# Substitutions in a nanobody facing a mixed nonpolar and charged surface

The site on this target, a bacterial protein containing a mycothiol-dependent maleylpyruvate isomerase metal-binding domain, is built from helices and adjoining loops. Aliphatic and aromatic side chains lie among charges of both signs, so a binder must cover nonpolar surface without stranding charged groups away from water.

Target sequence: MTFEEQIQQLEHCVEAFAGSIALLDERLMLTKVTNWTARDIVAHLIGWNRYIVRGGGQILLSELPFYDVDPGPDYSNVNAALVREYADTDRSALLQSLNASARELTSFLRALDPGAWDRDFGVRHKGETLTVKSTVDDPIADYRHHRAQLEEFRSRAGVQDAPPPGRGDGA

Starting nanobody (VHH): DVQLVESGGGLVQPGGSLRLSCAASESTISNKIMAWYRQGPGEQRELVAVILPSGLEVYADSVKGRFTISRDNAKNMVYLLMSNLRPEDTAVYYCNRVLGEPWGQGTQVTVSS

Predicted complex (target, then binder):
């Protein structure tokens, strides 16, 4: 996958995810999808958009990204801090922040010299080389994963949201 | 090619301050990540700070809290404000894009009592 293709893929994933959030009312934003509400999921994604910009800059400096110093299992401590940061943010403000942070990330990526994208600057984490490219691969997968979660949630909530006044018994 | 001219280096005592300047010959740097590098005696050139087009600054751990990178896109300038200088900061300092070429002549910073 080329550098520009990966940026475009990220933009498409963000747009598709934001579209799924836009279909939820505030009540559904605060209903558990998994262990997280939709609000928690959006907060998580906003935070990682911004963290990847900083971490990408650190990789260019041959430094370990700050979130990799002591992340805990599945980055649980990092994610908990992000969820707390946005705890009182409504859907409209969350979508605005999601789109703004995604633009910050894609602007960072487009500002790179093409040779910097997959270059080994000497950063290692758990025996693997971290590149700017590798830090972007994870959020693309994460956006797809959470979109799939939201689509399943909306389908189940849509069925359960329609109270069946006698329908469930006679249909 | 972008021509880069670094200036503002000199001899300074430990704890002192200097402000380095980098003049670029072309406005195309305004949409690029710009960086300051340094090269100590017998060492490879190392990146110490970057500034994104957005103004976001990222620093190597060795200079964090002491150095400030900034840019003035209207003047095609990049700056490095260095404070609380230490002898290990002694180096020739260069500006460039990340992985950019060619290099300027650099500006010598010497920190000694």
């Amino acid at each position: 996958m080329t550098f520009e293709e990966q940026i475009q893929q990220l933009e498409h994933c963000v747009e598709a995810f934001a579209g799924s959030i836009a279909l939820l009312d505030e009540r559904l934003m605060l209903t558990k999808v998994t262990n997280w509400t939709a609000r928690d999921i959006v907060a998580h994604l906003i935070g990682w958009n911004r963290y990847i910009v900083r971490g990408g800059g650190q990789i260019l400096l041959s430094e370990l990204p700050f979130y990799d110093v002591d992340p805990g299992p599945d980055y649980s401590n990092v994610n908990a801090a992000l969820v707390r940061e946005y705890a009182d943010t409504d859907r409209s403000a969350l979508l605005q922040s999601l789109n703004a942070s995604a633009r910050e990330l894609t602007s960072f990526l487009r500002a790179l010299d093409p040779g910097a994208w997959d270059r080994d600057f000497g950063v290692r984490h758990k025996g693997e080389t971290l590149t700017v490219k590798s830090t972007v691969d994870d959020p693309i997968a994460d956006y797809r994963h959470h979109r799939a979660q939201l689509e399943e949630f909306r389908s189940r909530a849509g069925v359960q949201d329609a109270p069946p006044p006698g329908r469930g018994d006679g249909a | 090619d972008v021509q880069l001219v670094e200036s503002g280096g000199g001899l300074v005592q430990p704890g002192g301050s200097l402000r380095l300047s980098c003049a670029a010959s072309e406005s195309t740097i305004s949409n690029k990540i710009m960086a300051w590098y340094r090269q100590g005696p017998g060492e490879q050139r190392e990146l110490v700070a970057v500034i994104l087009p957005s103004g976001l600054e990222v620093y190597a751990d060795s200079v964090k809290g002491r150095f400030t990178i900034s840019r003035d896109n209207a003047k095609n300038m990049v700056y490095l404000l260095m404070s609380n200088l230490r002898p290990e900061d002694t180096a020739v300092y260069y500006c460039n894009r990340v992985l950019g070429e060619p290099w300027g002549q650099g500006t010598q910073v010497t920190v000694s009592s």

All structures and effects described here come from computational prediction and may not reflect real binding. Residues are numbered sequentially along each chain, not by an antibody scheme. Each mutant is made from, and compared with, the current lead, initially the starting nanobody.

## Lys32Ser and Val58Asp

The modeled complex suggests that Lys32Ser with Val58Asp greatly loosens binding. In the current lead, Lys32 of CDR1 only grazes target Ala111, whereas Val58 of CDR2 rests against target Gly57, Gln58 and Leu61. The mutant cannot be placed reliably on the target. Burying a carboxylate on this largely nonpolar patch is a plausible cause, although the two substitutions are not separated.

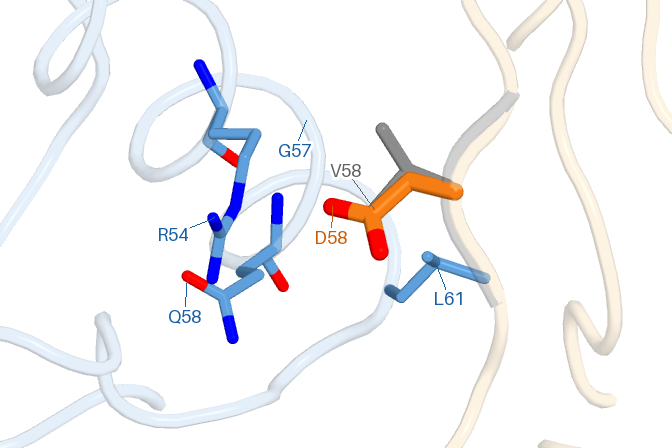
Val58Asp, overlaid on the earlier pose, beside target Arg54, Gly57, Gln58 and Leu61, with the old side chain gray, the new one orange and target residues blue. Here and below, any dashes link polar atoms that lie close in one sampled model; a bond that most other predictions lack is treated as absent in the text.

## Leu56Phe

The complex between the target and the Leu56Phe mutant is predicted to be weaker than that of the current lead. Leu56 of CDR2 lies against target Val53, and with phenylalanine the binding geometry becomes uncertain. Both residues are hydrophobic, so the ring's size or shape is the likelier problem.

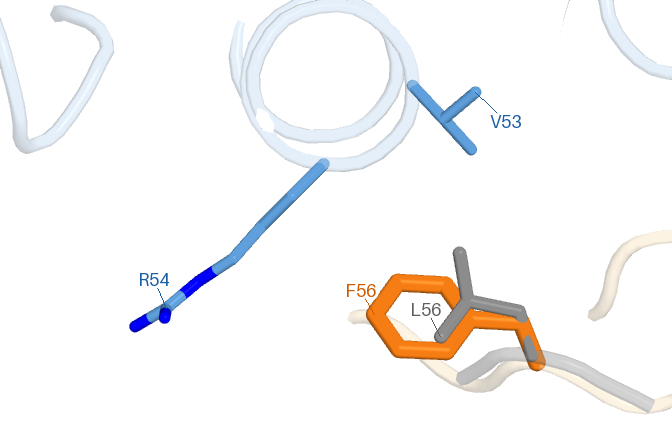
Leu56Phe near target Val53 and Arg54.

## Thr28Ser and Leu56Ile

If Thr28Ser with Leu56Ile is tested, it is expected to come out about level with the current lead. Neither residue at CDR1 position 28 engages the target consistently. Ile56 trades leucine's firmer contact with target Val53 for light contacts with Val53 and Arg54. An aliphatic isomer thus seems tolerated, but the pair is not retained.

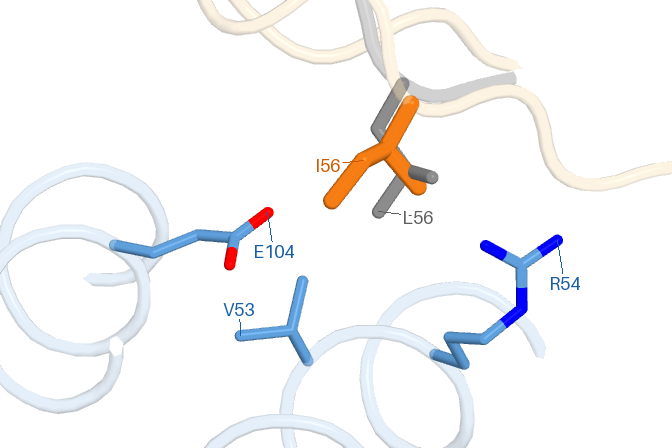
Leu56Ile near target Val53, Arg54 and Glu104.

## Tyr59His

Relative to the current lead, Tyr59His makes the nanobody a better predicted binder. Tyr59 of CDR2 brushes target Leu61, and His59 brushes both Leu61 and Glu63. A smaller polar ring may suit the neighborhood of a carboxylate, though such light contacts do not fully explain the gain. This mutant becomes the current lead.

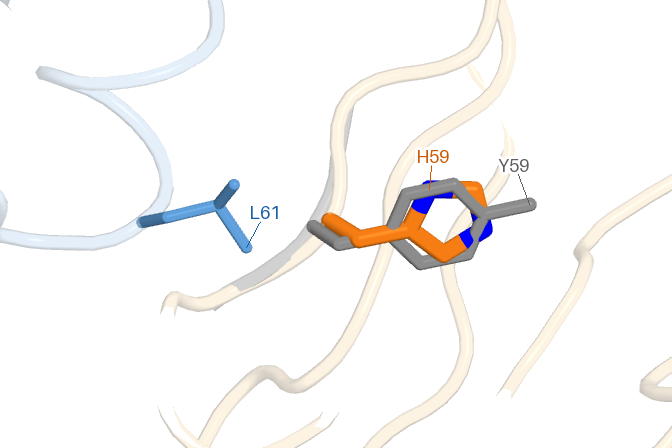
Tyr59His near target Leu61.

## Leu99Gly

Leu99Gly is computed to destabilize binding. Leu99 of CDR3 covers target Gly115, Ala116, Arg119 and Phe121, while glycine only skims Asp113 and Arg119. The contact between binder Leu56 and target Val53 is also lost. Removing the side chain probably uncovers nonpolar surface and loosens the loop, which may unsettle the wider interface. Leu99 stays.

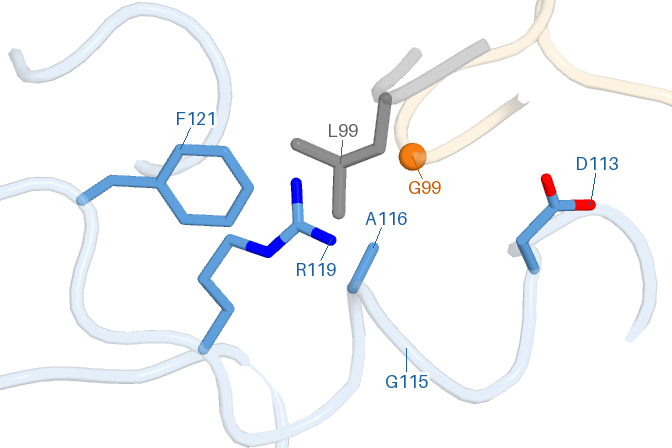
Leu99Gly near target Asp113, Gly115, Ala116, Arg119 and Phe121.

## Ile33Leu, Val50Trp, Arg97Lys and Leu99Arg

Together, Ile33Leu, Val50Trp, Arg97Lys and Leu99Arg are predicted to strongly disfavor complex formation. In the current lead, Ile33 of CDR1 sits on target Phe108, Ala111 and Leu112, and Val50 of CDR2 lightly meets target Gly57 and Leu61. Arg97 of CDR3 forms a salt bridge with target Asp113.

No dependable binding mode remains. Tryptophan could crowd the interface, and Arg99 would replace leucine with a positive charge beside target Arg119, but no single substitution can be blamed.

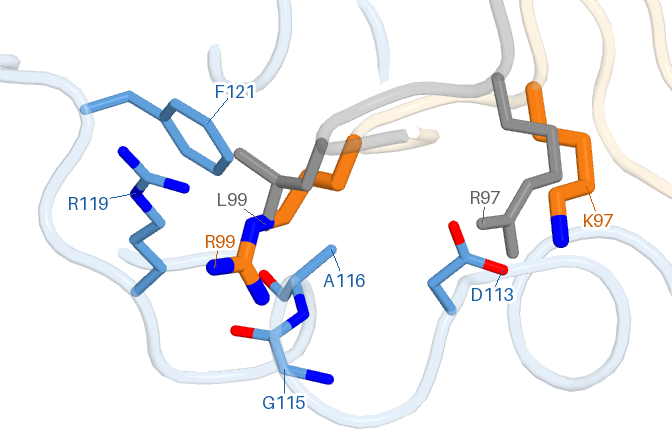
Leu99Arg and Arg97Lys near target Asp113, Gly115, Ala116, Arg119 and Phe121.

## Ile33Tyr and Leu99Phe

Modeling suggests that Ile33Tyr with Leu99Phe sharply loosens binding. The aliphatic contacts around target Phe108 and Ala116 give way to an ill-defined complex. Both substitutions introduce rigid aromatic rings, and either may be too bulky for the space it inherits. Neither is kept.

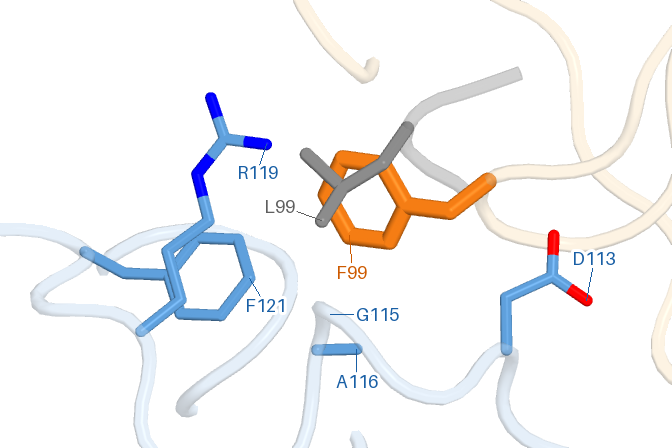
Leu99Phe near target Asp113, Gly115, Ala116, Arg119 and Phe121.

## Leu52Ile and Leu56Ile

The mutant carrying Leu52Ile and Leu56Ile is predicted to bind more tightly than the current lead. Ile52 of CDR2 keeps leucine's contact with target Phe108, and Ile56 now lies against target Glu104 as well as Val53. Binder Leu99 loses its contact with target Phe121.

The two β-branched residues may seat CDR2 better across the helices. Leu56Ile brought no gain alongside Thr28Ser, so the benefit may depend on Ile52 or on the combination. Both are carried forward.

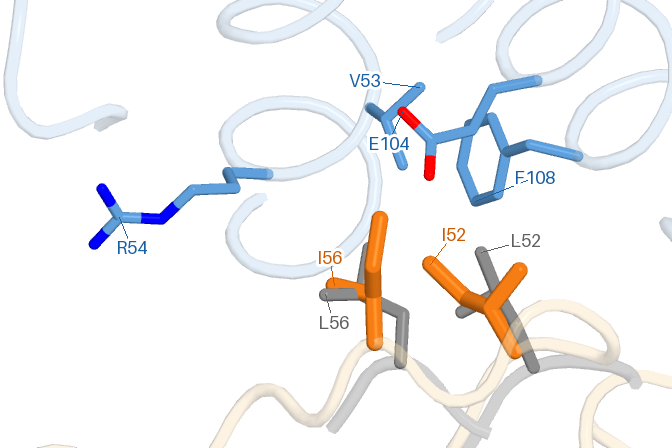
Leu56Ile and Leu52Ile near target Val53, Arg54, Glu104 and Phe108.

## Ile29Val

Ile29Val should, by prediction, come out level with the current lead. Neither side chain at this CDR1 position makes lasting contact with the target, so losing one methylene group appears inconsequential. Ile29 is retained.

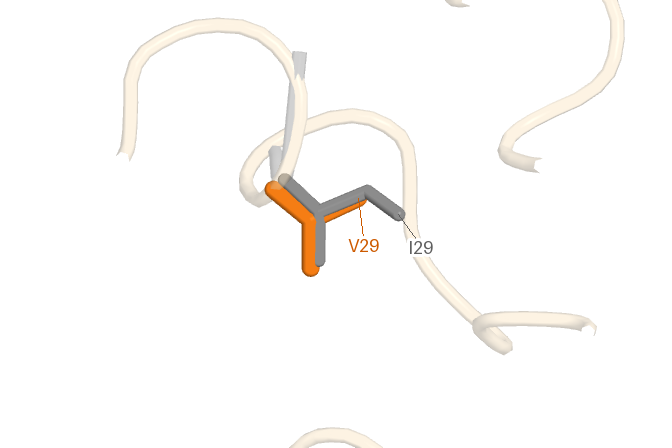
Ile29Val, with no target residue near enough to be shown.

## Asn31Met and Val58His

Relative to the current lead, Asn31Met with Val58His gives a much poorer predicted binder. Asn31 of CDR1 makes only glancing contact with target Ala111, while Val58 fits against target Gly57, Gln58 and Leu61. The mutant has no well-defined orientation. Target Gly57, lacking a side chain, lets the binder approach closely and may leave little room for an imidazole, though methionine could also contribute.

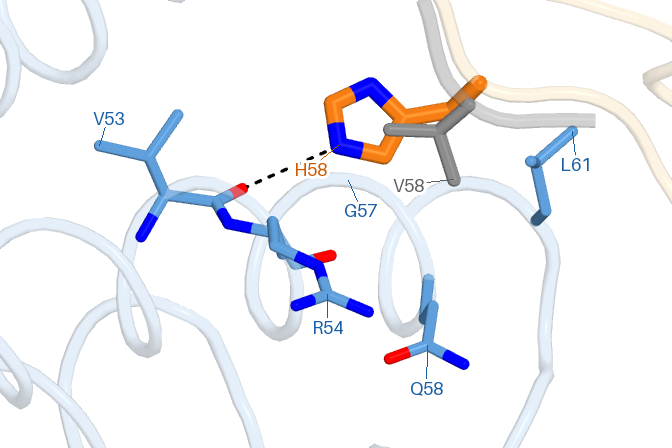
Val58His near target Val53, Arg54, Gly57, Gln58 and Leu61.

## Asn31Gly, Ile52Ala, Gly55Asp and Glu101Arg

The combination of Asn31Gly, Ile52Ala, Gly55Asp and Glu101Arg is computed to stabilize binding greatly. Gly31 grazes target Ala111 as asparagine did. Ala52 gives up isoleucine's close contact with target Phe108 and lightly meets Val53 and Phe108. Positions 55 and 101 have no persistent target contact before or after.

The new contacts arise elsewhere: binder Pro53 settles against target Ser107 and Phe108, and framework Leu47 reaches target Leu60. Smaller residues at 31 and 52 may allow a closer approach, although this mutant cannot apportion the credit. All four substitutions enter the current lead.

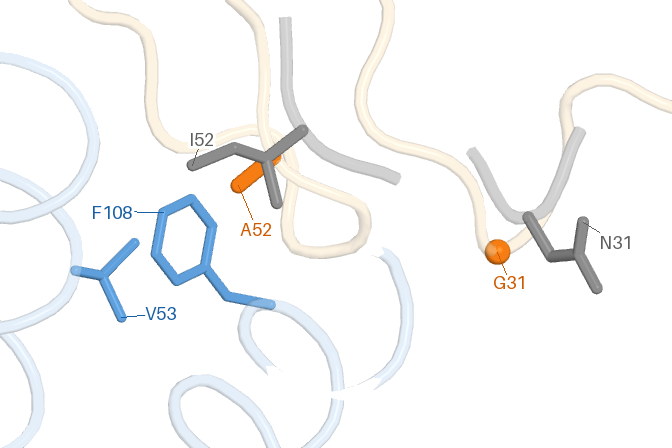
Ile52Ala and Asn31Gly near target Val53 and Phe108.

## Gly31Asn

Gly31Asn likely disfavors complex formation in the model. Either residue just reaches target Ala111, but restoring asparagine costs binder Pro53 its contact with target Phe108. This reversion isolates a contribution from Gly31, whose small size or backbone freedom may help the neighboring CDR2 settle. Glycine stays.

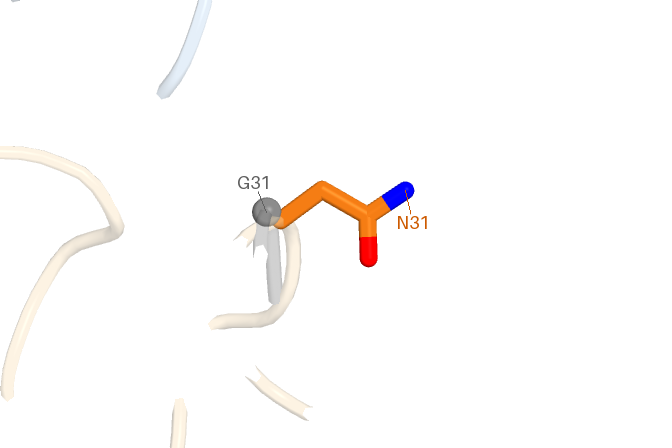
Gly31Asn, with no target residue near enough to be shown.

## Ile29Val in the Gly31 background

The modeled complex suggests that Ile29Val leaves binding essentially unchanged. Position 29 again has no regular contact with the target, so the nearby glycine does not appear to make it more sensitive. The current lead stands.

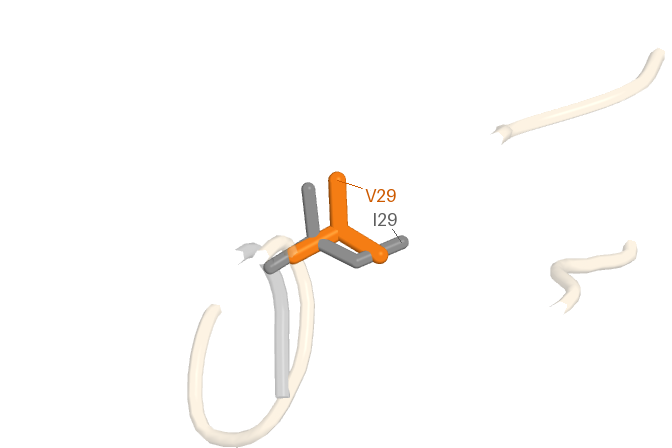
Ile29Val, with no target residue within drawing range.

## Ile33Phe and Leu99Gln

The complex formed by the Ile33Phe and Leu99Gln mutant is expected to be far weaker than that of the current lead. Beforehand, Ile33 contacts target Phe108, Ala111 and Leu112, and Leu99 spans target Asp113, Gly115, Ala116 and Arg119. Afterwards, no trustworthy arrangement emerges. Added bulk at 33 or a partly buried amide at 99 could each be responsible.

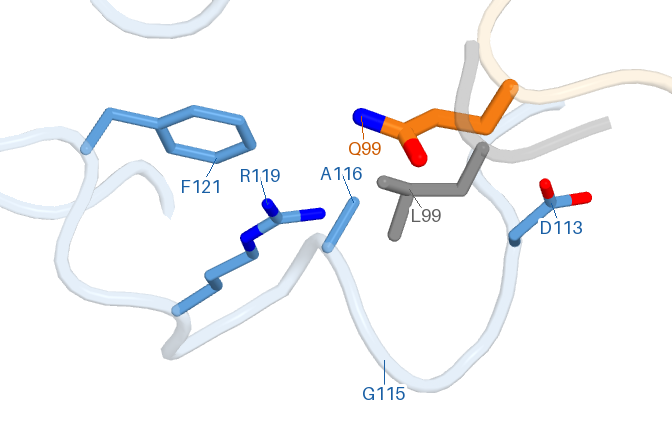
Leu99Gln near target Asp113, Gly115, Ala116, Arg119 and Phe121.

## Val58Leu and Val98Asn

If Val58Leu with Val98Asn is tested, it is predicted to fall far behind the current lead. There, Val58 nestles among target Arg54, Gly57, Gln58 and Leu61, and Val98 of CDR3 meets target Leu60. The mutant's placement is unresolved. Leucine may be too long for valine's niche, and asparagine would set a polar amide against a hydrocarbon, but the effects cannot be separated.

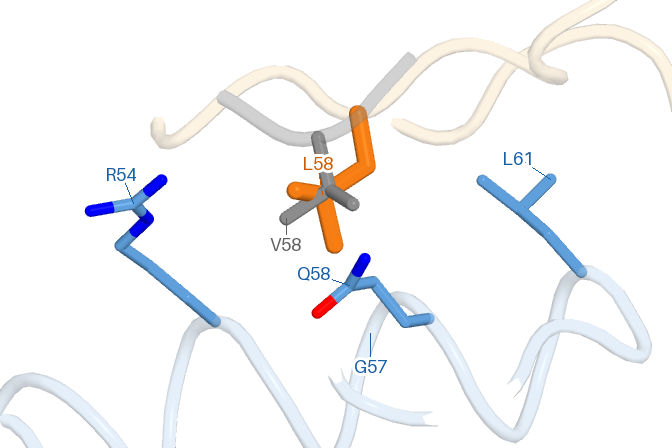
Val58Leu near target Arg54, Gly57, Gln58 and Leu61.

## Thr28Ser

Relative to the current lead, Thr28Ser gives a roughly equivalent predicted binder. Neither residue holds a target contact. Binder Val50 gains contact with target Gly57, without evident benefit, and the substitution is not adopted.

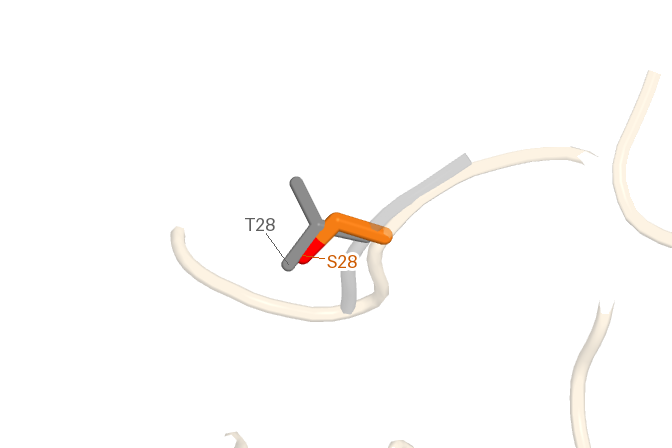
Thr28Ser, with no target residue near enough to be shown.

## The resulting design

The best design overall carries Asn31Gly, Leu52Ala (by way of isoleucine), Gly55Asp, Leu56Ile, Tyr59His and Glu101Arg. It is predicted to bind far better than the starting nanobody, with a confidently modeled interface.

Final sequence: DVQLVESGGGLVQPGGSLRLSCAASESTISGKIMAWYRQGPGEQRELVAVIAPSDIEVHADSVKGRFTISRDNAKNMVYLLMSNLRPEDTAVYYCNRVLGRPWGQGTQVTVSS

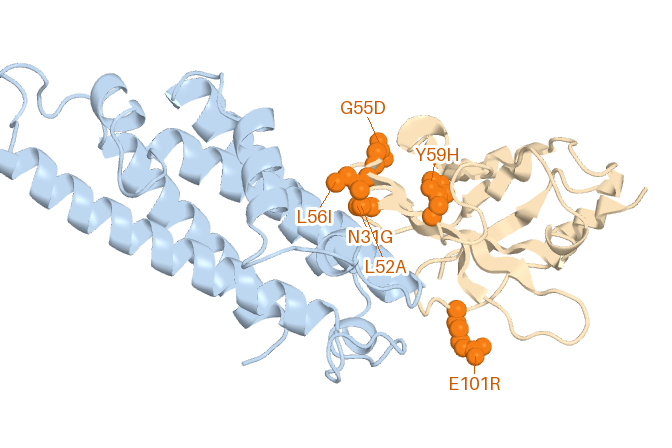
The whole final complex, with the target pale blue, the binder pale orange and side chains that differ from the start as orange spheres.

## What the target asks of a binder

The predictions favor compact nonpolar side chains across this site. Binder Ile33 and Pro53 cover the region around target Phe108 and Ala111, while Ile56 meets target Val53. Binder Val58, Leu47 and Val98 share the helix bearing target Gly57, Leu60 and Leu61, and Leu99 covers the stretch from target Asp113 to Arg119.

Polar contacts are secondary. Binder Ser54 lies against target Glu104, and binder Asp61 makes a backbone hydrogen bond to target Glu63 despite their like charges. The starting salt bridge from binder Arg97 is not among the final contacts.

Glycine is preferred to asparagine at binder position 31, and histidine to tyrosine at 59. Ala52, Asp55 and Arg101 are supported only as part of a group, and conservative changes at 28 and 29 make little difference.

The predictions argue directly against phenylalanine at 56 and glycine at 99. They also counsel caution with bulkier or polar residues at 33, 58, 98 and 99, although that evidence comes entirely from combined substitutions.